# Questions and answers on a minibinder for a BioF2-like acetyltransferase domain

The surface this binder covers mixes a greasy floor with charged rims. The target is the BioF2-like acetyltransferase domain-containing protein from Arenimonas maotaiensis, and the binder is a 65-residue minibinder. Structures and outcomes alike are computed: the verdicts rest on modelled estimates of the interface, not on measured affinities.

Target sequence: MDINTGTYDGYLQSLSKNRRGYIRKKQRALESEFKIESVFSKSEDVYLSVFDETFEIQKLRWGTTRPRRSHEYMQAVRDSNSELFRDSLMAFLGIRANGRLISYRLGFIHENCFYDWNTSYDPGFEKFSPGALSIAYLVEKLIDEGVHKIDFMAGYYDYKLSYSPDPRIYENKLYVLCGSSLKARFVAWYFLYGRDKAKQVYSRIRDYRLVKWIRS

Starting design: GPRIEPIDVVVILNGDKVYASIPAKDGEILPVKRVERLSPVILRVFFFDDDEKEQVIDLDLRDAN

Structure prediction before any mutation:
Amino acid sequence: MDINTGTYDGYLQSLSKNRRGYIRKKQRALESEFKIESVFSKSEDVYLSVFDETFEIQKLRWGTTRPRRSHEYMQAVRDSNSELFRDSLMAFLGIRANGRLISYRLGFIHENCFYDWNTSYDPGFEKFSPGALSIAYLVEKLIDEGVHKIDFMAGYYDYKLSYSPDPRIYENKLYVLCGSSLKARFVAWYFLYGRDKAKQVYSRIRDYRLVKWIRS
Amino acid sequence: GPRIEPIDVVVILNGDKVYASIPAKDGEILPVKRVERLSPVILRVFFFDDDEKEQVIDLDLRDAN
């Protein structure tokens, strides 16, 4: 999605009348009932300060269908994302209502694009369409930061087999984001220069694994 | 034939550092423990699956979109 409209109002005017009206109506409804603050940050310290809140939102939305996560698992999630924030590769958007976090988005920042990676919201706010509003607040912040695009990364696939009789073939996505250094650009160039042929490649699995399939 | 379930992996190359991140369903992230570079084009990613079991997958960077 291209958001290079110069201003947030320019973005809203680029939408259909119905969609613009829907966003404005939901935003007014939420802001009339609560003191709303949006927070956008690329800071590791900010992420560490909100990590527990992001996990609580996930529990509110999915908690009745999920096992309790171990401390080791949660620490691995935090440490993995914290490393990306430390290197300025990840950004956080949070929406607070009366000081309480009600929605968030985590994404990668690369070459003027926000890659929408992880999002959740408090289901108690469903009537305000927090999914749609968090995108609107995100677009406002991204325009101010000089970010020109959002990539929604083409959805998640279901890992658990349904009892559905219909076989499904899913498209796999492997995103490679390179830094701006000459060394990183040389590595990306080496891949492109050294390979002319379309290839089918199997991700190798050791013992306990998921299978990745790439179609050319 | 067998049902093939995809996995989305984001690989970030930043200088000499290599990162990977793996989405899960329902607003979760599968934690990546480490990434090993086996060759200029092959990465080995160690992560916890949705059952909190340690898994290993090999990625070929030539297959990137």

On the target, an exposed strand from K173 to G179 runs beside hydrophobic and aromatic residues such as L89, F108 and W117. Around them lie a basic patch (R66, R69, R168), an acidic pair (E83, D87) and a helical face with W62, Y73, A76 and V77. In the starting design, the binder's first strand, V9 to L13, pairs with the target's exposed strand. Binder K17 faces D87, while binder E28, D50 and E52 face the arginines.

Each design below changes the incumbent, the best design so far, and replaces it only if predicted to do better.

## Y19->L, I22->M, R44->L, E52->R

Q: Would the variant carrying Y19->L, I22->M, R44->L and E52->R outcompete the incumbent for the target?

A: No, it is predicted to lose by a wide margin, and the incumbent stays. Before the change, binder Y19 packs against target E83, L84, D87 and L89 and hydrogen-bonds to D87. Binder E52 forms a salt bridge with target R69 and hydrogen-bonds to S70. I22 only grazes W117, and R44 has no lasting contact. The model finds no dependable placement for the variant, so its new contacts cannot be read. Arginine at 52 would probably repel R69, but the four substitutions are not separated.

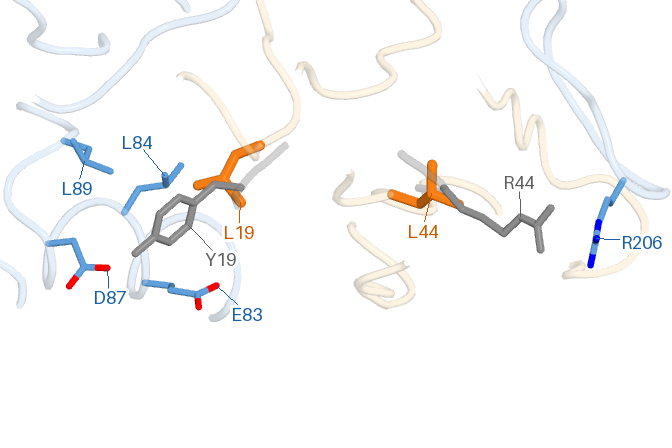
Close-up of Y19->L and R44->L, with the variant laid onto the earlier pose; old side chains are gray, new ones orange, and target residues E83, L84, D87, L89 and R206 blue. Here and below, any dashes link polar atoms that lie close in one sampled model; the text goes by what most predictions agree on, which may be fewer bonds.

## D16->N

Q: Is D16->N likely to make the binder stickier toward the target?

A: No, it is predicted to leave binding about unchanged, and the incumbent stays. Binder D16 sits in a loop and forms a salt bridge with target K183. Asparagine has a similar size but no charge, and it makes only slight contact with that lysine. This suggests that the salt bridge adds little here. Elsewhere, binder I7 gains packing on Y157, while the backbone of D26 loses its hydrogen bond to W62.

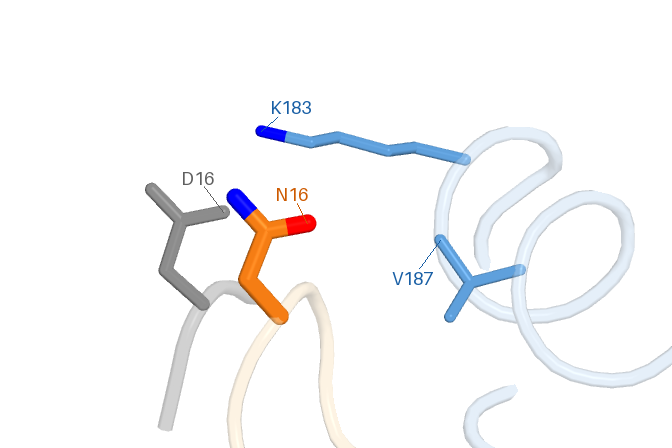
Close-up of D16->N, with target residues K183 and V187.

## V9->E

Q: Is it correct to say that the V9->E variant outperforms the incumbent in binding the target?

A: Incorrect; it is predicted to do far worse, and the incumbent stays. Binder V9 lies in the first strand, where its backbone pairs with target K173 and Y175. With glutamate, the model no longer settles on a trustworthy pose, so no replacement contacts can be described. As this is a single substitution, the drop belongs to it. A likely reason is that a charged side chain suits this strand less well than a compact hydrophobic one.

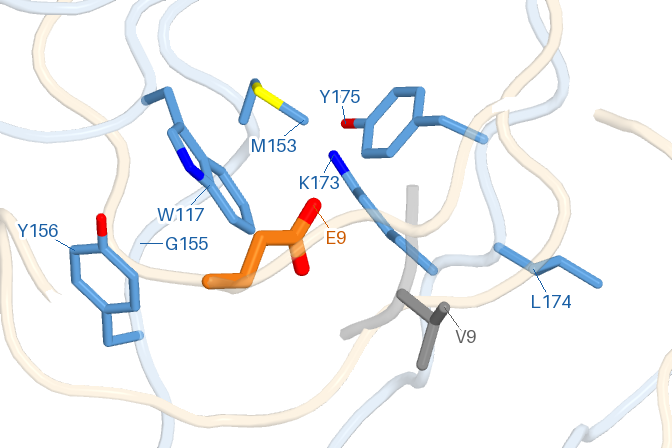
Close-up of V9->E, with the variant laid onto the earlier pose, showing target residues W117, M153, G155, Y156, K173, L174 and Y175.

## P23->R

Q: State how the P23->R substitution alters the interaction between the binder and the target.

A: The interaction is predicted to be greatly enhanced, so R23 is carried forward. Binder P23, in the second strand, packs on target W117 and Y156. Arginine keeps the packing on W117, and its side chain adds hydrogen bonds to the backbone of W117 and M153. Those polar contacts, which proline's side chain cannot make, probably account for much of the gain. The pose also shifts, bringing binder D8 against W117.

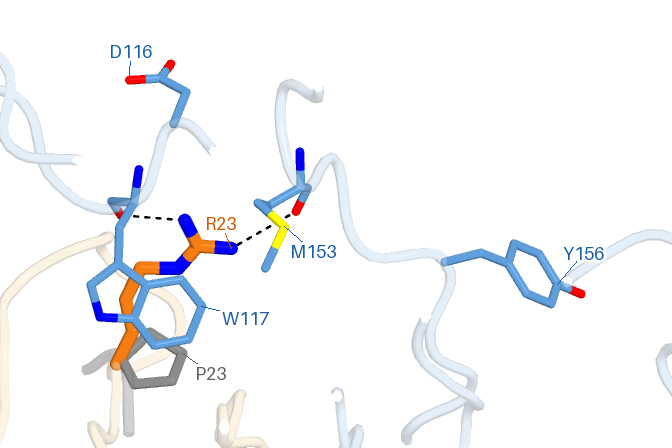
Close-up of P23->R, with target residues D116, W117, M153 and Y156.

## D8->K, Y19->D, F47->M, F48->K

Q: Would the variant with D8->K, Y19->D, F47->M and F48->K outcompete the incumbent for the target?

A: No, it is predicted to lose, and the incumbent stays. Binder D8 packs on target W117, but K8 only brushes K173 and Y175. Y19 gives up its packing around E83, L84, D87 and L89, along with its hydrogen bond to D87. F47 leaves Y170, and F48 leaves E72, Y73 and A76. None of the replacements at 19, 47 and 48 holds a steady contact. Losing three aromatic side chains plausibly hurts, though the design cannot say which substitution matters most.

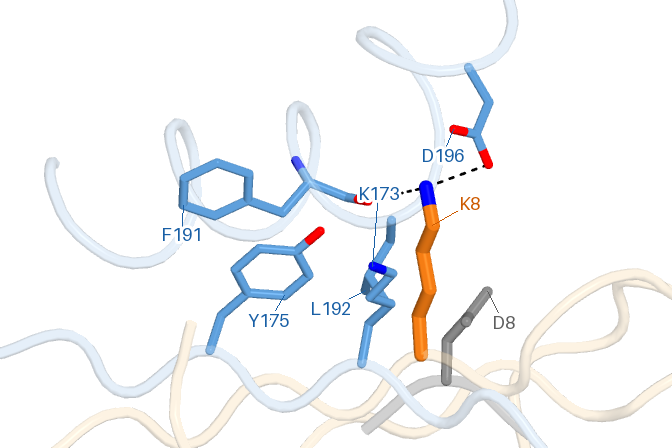
Close-up of D8->K, with the old binder laid onto the new pose, showing target residues K173, Y175, F191, L192 and D196.

## R23->Y

Q: Is R23->Y likely to make the binder stickier toward the target?

A: No, it is predicted to be less sticky, and R23 stays. Tyrosine still packs on target W117, reaches N118 and hydrogen-bonds to the backbone of W117. It loses arginine's hydrogen bond to the backbone of M153. Nearby, binder D8 and V10 no longer pack on W117, and S21 loses its hydrogen bond there. Tyrosine's shorter polar reach may explain the missing M153 contact.

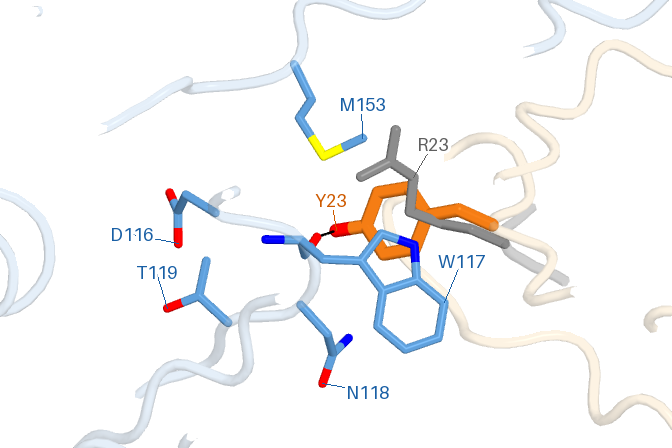
Close-up of R23->Y, with target residues D116, W117, N118, T119 and M153.

## L61->R

Q: Is it correct to say that the L61->R variant outperforms the incumbent in binding the target?

A: Correct; it is predicted to do better, and R61 is carried forward. The contacts do not explain why. Binder L61, in a loop, lightly touches target L174, V176 and L192. R61 makes equally light contact with F191, L192, R195 and D196, a set that includes both a like and an opposite charge. Binder A64 also loses its packing on V176.

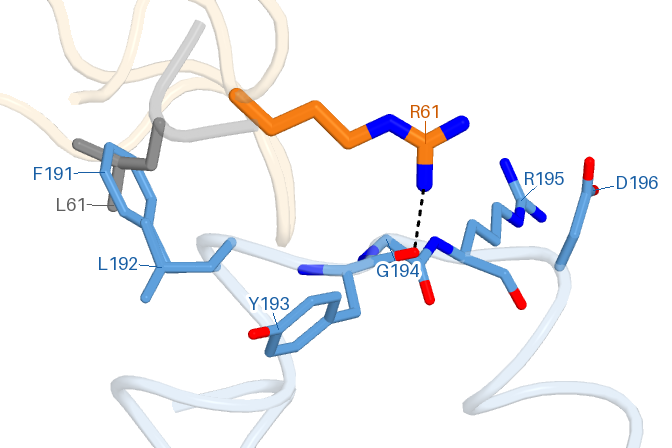
Close-up of L61->R, with the old binder laid onto the new pose, showing target residues F191, L192, Y193, G194, R195 and D196.

## I4->Y, P6->F, L13->D, D63->N

Q: State how I4->Y, P6->F, L13->D and D63->N together alter the interaction between the binder and the target.

A: The interaction is predicted to be enhanced, and all four substitutions are carried forward. Binder Y4 keeps I4's packing on target E171 and adds I169. F6 keeps Y156 and adds D158 and E171. D13 gives up packing on V176 but preserves the backbone pairing with L177. N63 just reaches K212 and W213. The larger aromatic side chains plausibly widen the contact, but the pose also shifts, with K17 gaining a salt bridge to E83, so no single substitution earns the credit.

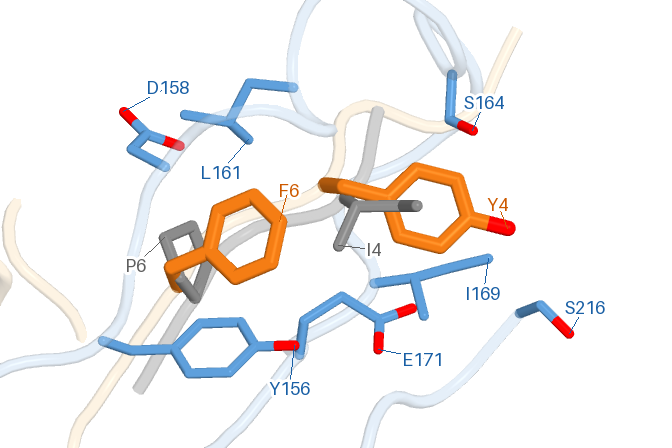
Close-up of I4->Y and P6->F, with target residues Y156, D158, L161, S164, I169, E171 and S216.

## D49->F

Q: Would the D49->F variant outcompete the incumbent for the target?

A: No, it is predicted to lose, and the incumbent stays. Binder D49, in the fourth strand, forms a salt bridge with target R168. Phenylalanine carries no charge to replace it and only skims R69 and Y73. That lost charge pairing is a likely contributor. The shifted pose also costs binder E5 and I7 their backbone pairing with E171, despite new packing by F6 on Y170 and I29 on N81.

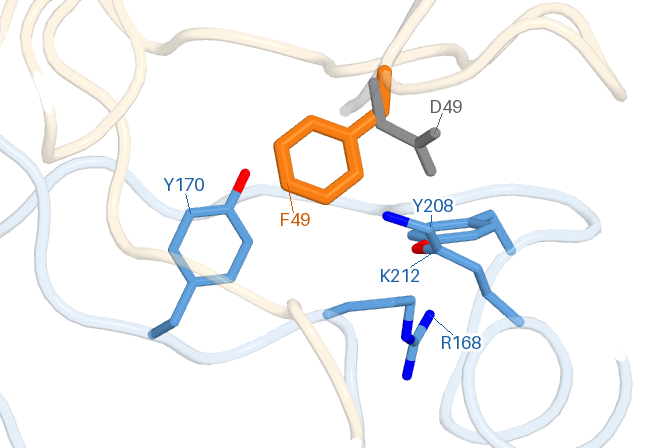
Close-up of D49->F, with target residues R168, Y170, Y208 and K212.

## V10->L, I12->M, E52->Y, R61->E

Q: Is the combination of V10->L, I12->M, E52->Y and R61->E likely to make the binder stickier toward the target?

A: No, it is predicted to be far less sticky, and the incumbent stays. Binder L10 keeps V10's packing on target F108, W117, Y175 and L177 and adds M153. M12 still packs on L89, F108 and L177. The clearer loss is at 52, where tyrosine gives up packing on R69 and Y73 and the hydrogen bonds to S70, and packs on R68 instead. E61 has no lasting contact. Losing the negative charge at 52 may matter, but the substitutions came together.

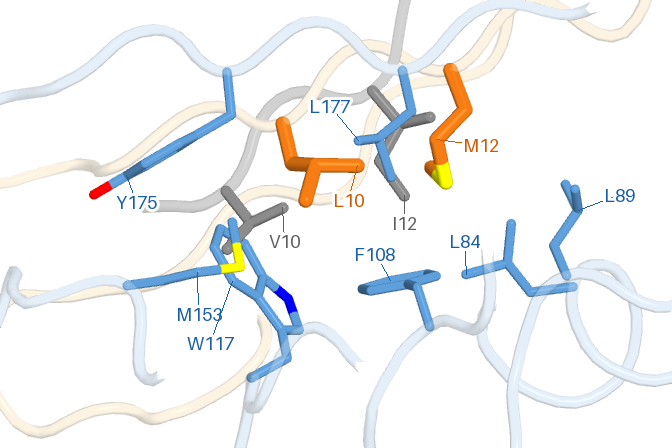
Close-up of V10->L and I12->M, with target residues L84, L89, F108, W117, M153, Y175 and L177.

## D8->T

Q: Is it correct to say that the D8->T variant outperforms the incumbent in binding the target?

A: Incorrect; the two are predicted to be about level, and the incumbent stays. Binder D8 packs on target W117, and its side chain hydrogen-bonds to the backbone of Y156. Threonine loses that hydrogen bond but keeps W117 and adds packing on K173. The exchange may roughly cancel out. Binder E5 also loses its backbone pairing with E171 without a clear predicted penalty.

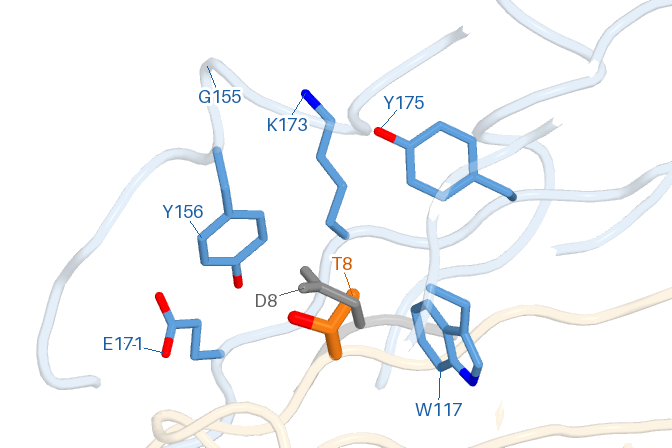
Close-up of D8->T, with target residues W117, G155, Y156, E171, K173 and Y175.

## P2->R, Y4->R, F6->P, D8->T

Q: State how P2->R, Y4->R, F6->P and D8->T together alter the interaction between the binder and the target.

A: They are predicted to leave it about unaltered, and the incumbent stays. Binder R2 loses P2's faint touch on target P165 and I169. R4 only grazes I169, while P6 keeps packing on E171 but leaves Y156 and D158. T8 packs on W117, K173 and Y175. Since large aromatics at 4 and 6 can both go without a clear predicted cost in this combination, neither looks strictly required.

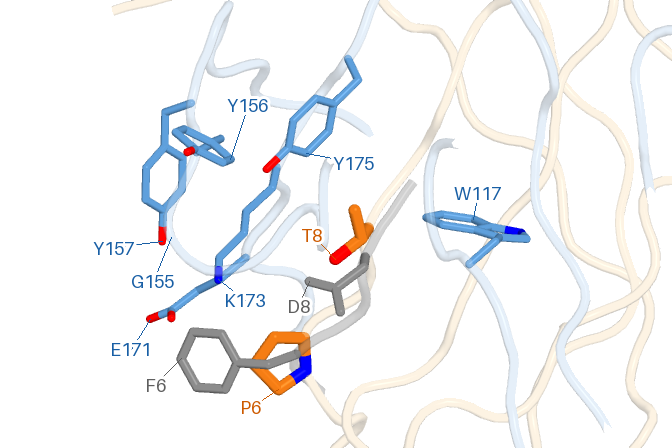
Close-up of F6->P and D8->T, with target residues W117, G155, Y156, Y157, E171, K173 and Y175.

## R61->L

Q: Would the R61->L variant outcompete the incumbent for the target?

A: Plausibly not; they are predicted to be evenly matched, and R61 stays. In the incumbent, binder R61 lightly touches target L174, V176, C178 and A188; leucine touches only V176. This reverses a substitution that had been predicted to help, yet the loss is not clear in the present background. With such faint contacts either way, arginine's advantage here looks uncertain.

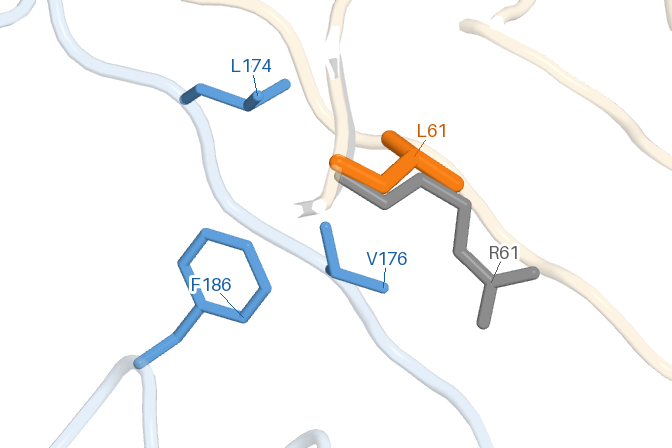
Close-up of R61->L, with the old binder laid onto the new pose, showing target residues L174, V176 and F186.

## P31->A

Q: Is P31->A likely to make the binder stickier toward the target?

A: No, binding is predicted to be about unchanged, and the incumbent stays. Binder P31, in a loop, packs on target Y73, A76 and V77. The smaller alanine packs only on Y73, while its backbone gains a hydrogen bond to that same residue. This gain may offset the lost packing.

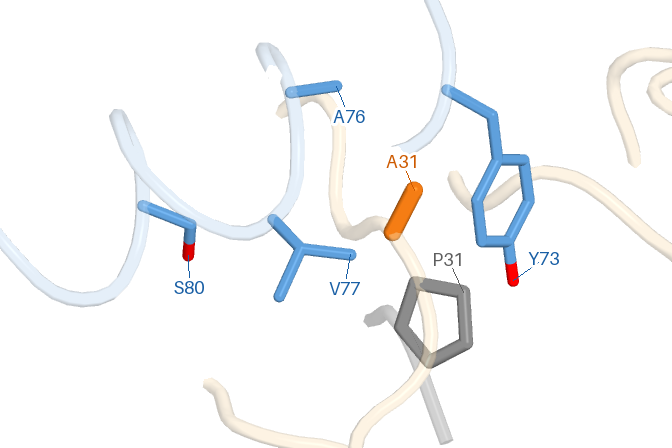
Close-up of P31->A, with target residues Y73, A76, V77 and S80.

## V11->N, D16->W, E28->Y, N65->W

Q: Is it correct to say that the variant with V11->N, D16->W, E28->Y and N65->W outperforms the incumbent in binding the target?

A: Incorrect; it is predicted to do far worse, and the incumbent stays. Binder V11 loses its backbone pairing with target Y175 and L177, and N11 packs on L89 instead. W16 trades the salt bridge with K183 for packing on V187 and F191. Y28 gains hydrogen bonds to Q58 and Y73 but gives up the salt bridge with R69. W65 lightly touches K160 and D207. Polar asparagine may suit the central strand poorly, but the group hides each substitution's share.

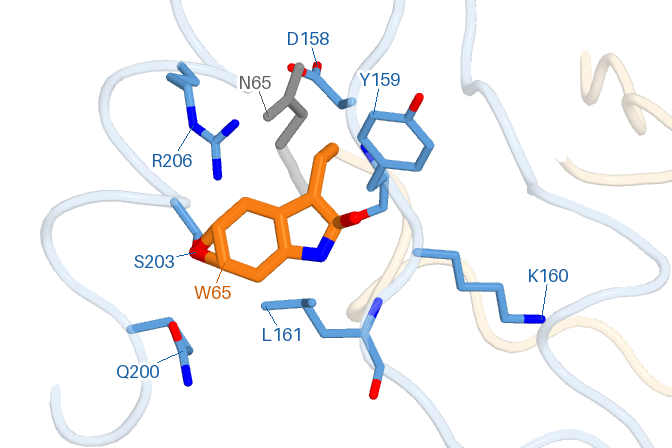
Close-up of N65->W, with the old binder laid onto the new pose, showing target residues D158, Y159, K160, L161, Q200, S203 and R206.

## D60->V

Q: State how the D60->V substitution alters the interaction between the binder and the target.

A: It is predicted to leave the interaction about unaltered, and the incumbent stays. Binder D60 lightly touches target L174, and V60 lightly touches V211. With so little contact before or after, the side chain at this position probably matters little.

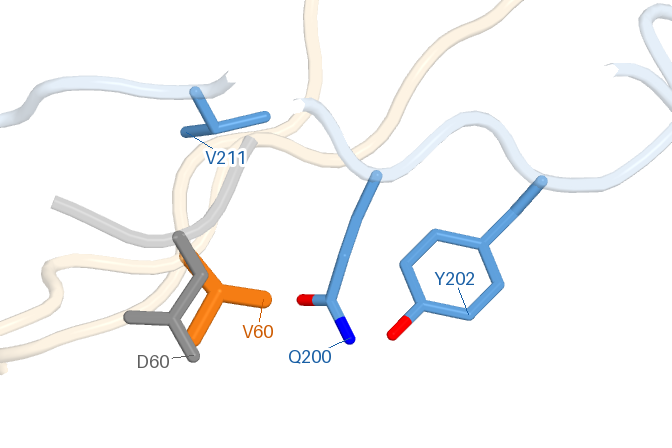
Close-up of D60->V, with the old binder laid onto the new pose, showing target residues Q200, Y202 and V211.

## G1->M, D8->T, K25->E, N65->Q

Q: Would the variant with G1->M, D8->T, K25->E and N65->Q outcompete the incumbent for the target?

A: Plausibly not; they are predicted to be about level, and the incumbent stays. Binder M1 grazes target P167 and R168, and Q65 grazes W213. E25 loses K25's slight touch on Y157. T8 again gives up the hydrogen bond to the backbone of Y156 while packing on W117, K173 and Y175. Most of these positions sit at the edge of the contact, which may be why the group changes so little.

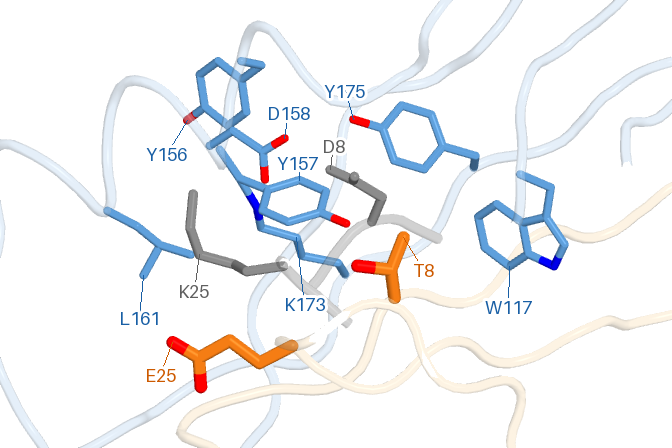
Close-up of D8->T and K25->E, with target residues W117, Y156, Y157, D158, L161, K173 and Y175.

## E5->R

Q: Is E5->R likely to make the binder stickier toward the target?

A: No, binding is predicted to be about unchanged, and the incumbent stays. Binder E5 forms a salt bridge with target R168, packs on Y170 and pairs through its backbone with I169 and E171. R5 keeps only the packing on Y170. Reversing the charge near R168 would be expected to hurt, and the contacts do not explain why no clear penalty appears.

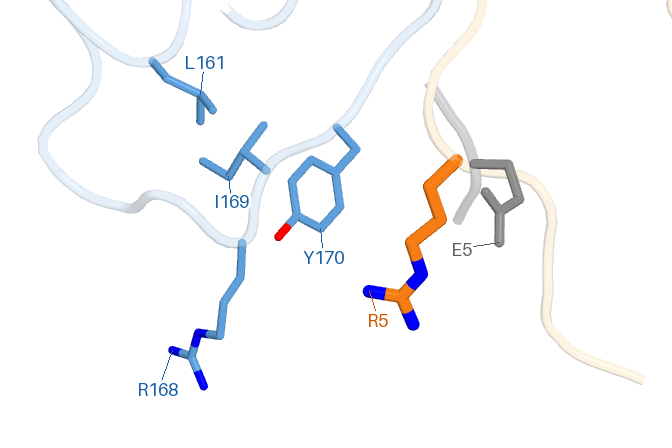
Close-up of E5->R, with target residues L161, R168, I169 and Y170.

## The final design

The best design is therefore the start plus P23->R, L61->R, I4->Y, P6->F, L13->D and D63->N. It is predicted to bind far better than the start.

Final design: GPRYEFIDVVVIDNGDKVYASIRAKDGEILPVKRVERLSPVILRVFFFDDDEKEQVIDLDRRNAN

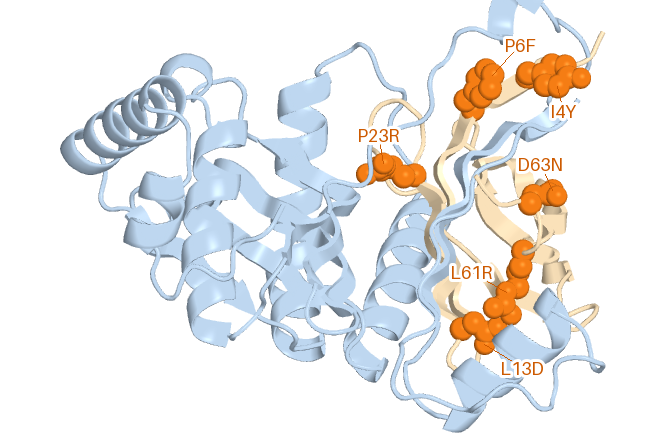
The whole final complex, with the target pale blue, the binder pale orange, and the side chains that differ from the start shown as orange spheres.

## What this target wants from a binder

The predictions favor a first strand that pairs with the target's K173 to G179 strand. Position 9 wants a compact hydrophobic residue and should not be glutamate. Hydrophobic residues also fit at 10, 11 and 12, though changes there were tried only in groups. Position 13 can be aspartate, at least alongside the substitutions it arrived with.

Position 23 has the clearest preference: arginine, which packs on W117 and reaches the backbone of W117 and M153, is predicted to beat both proline and tyrosine.

Opposite the basic patch, keep an acid at 49 to face R168. An acid at 52, near R69 and S70, looks sensible, but both replacements there came in losing groups. The same doubt applies to tyrosine at 19, which sits by E83, L84, D87 and L89.

Not every contact is precious. Asparagine at 16, alanine at 31, valine at 60, arginine at 5 and threonine at 8 are all predicted to be about level with what they replace. Arginine at 61 helps in one background but shows no clear advantage in a later one. Aromatics at 4 and 6 arrived with a gain, yet a group that removed both held level. The main things to avoid are disrupting the central strand and removing the acid that faces R168.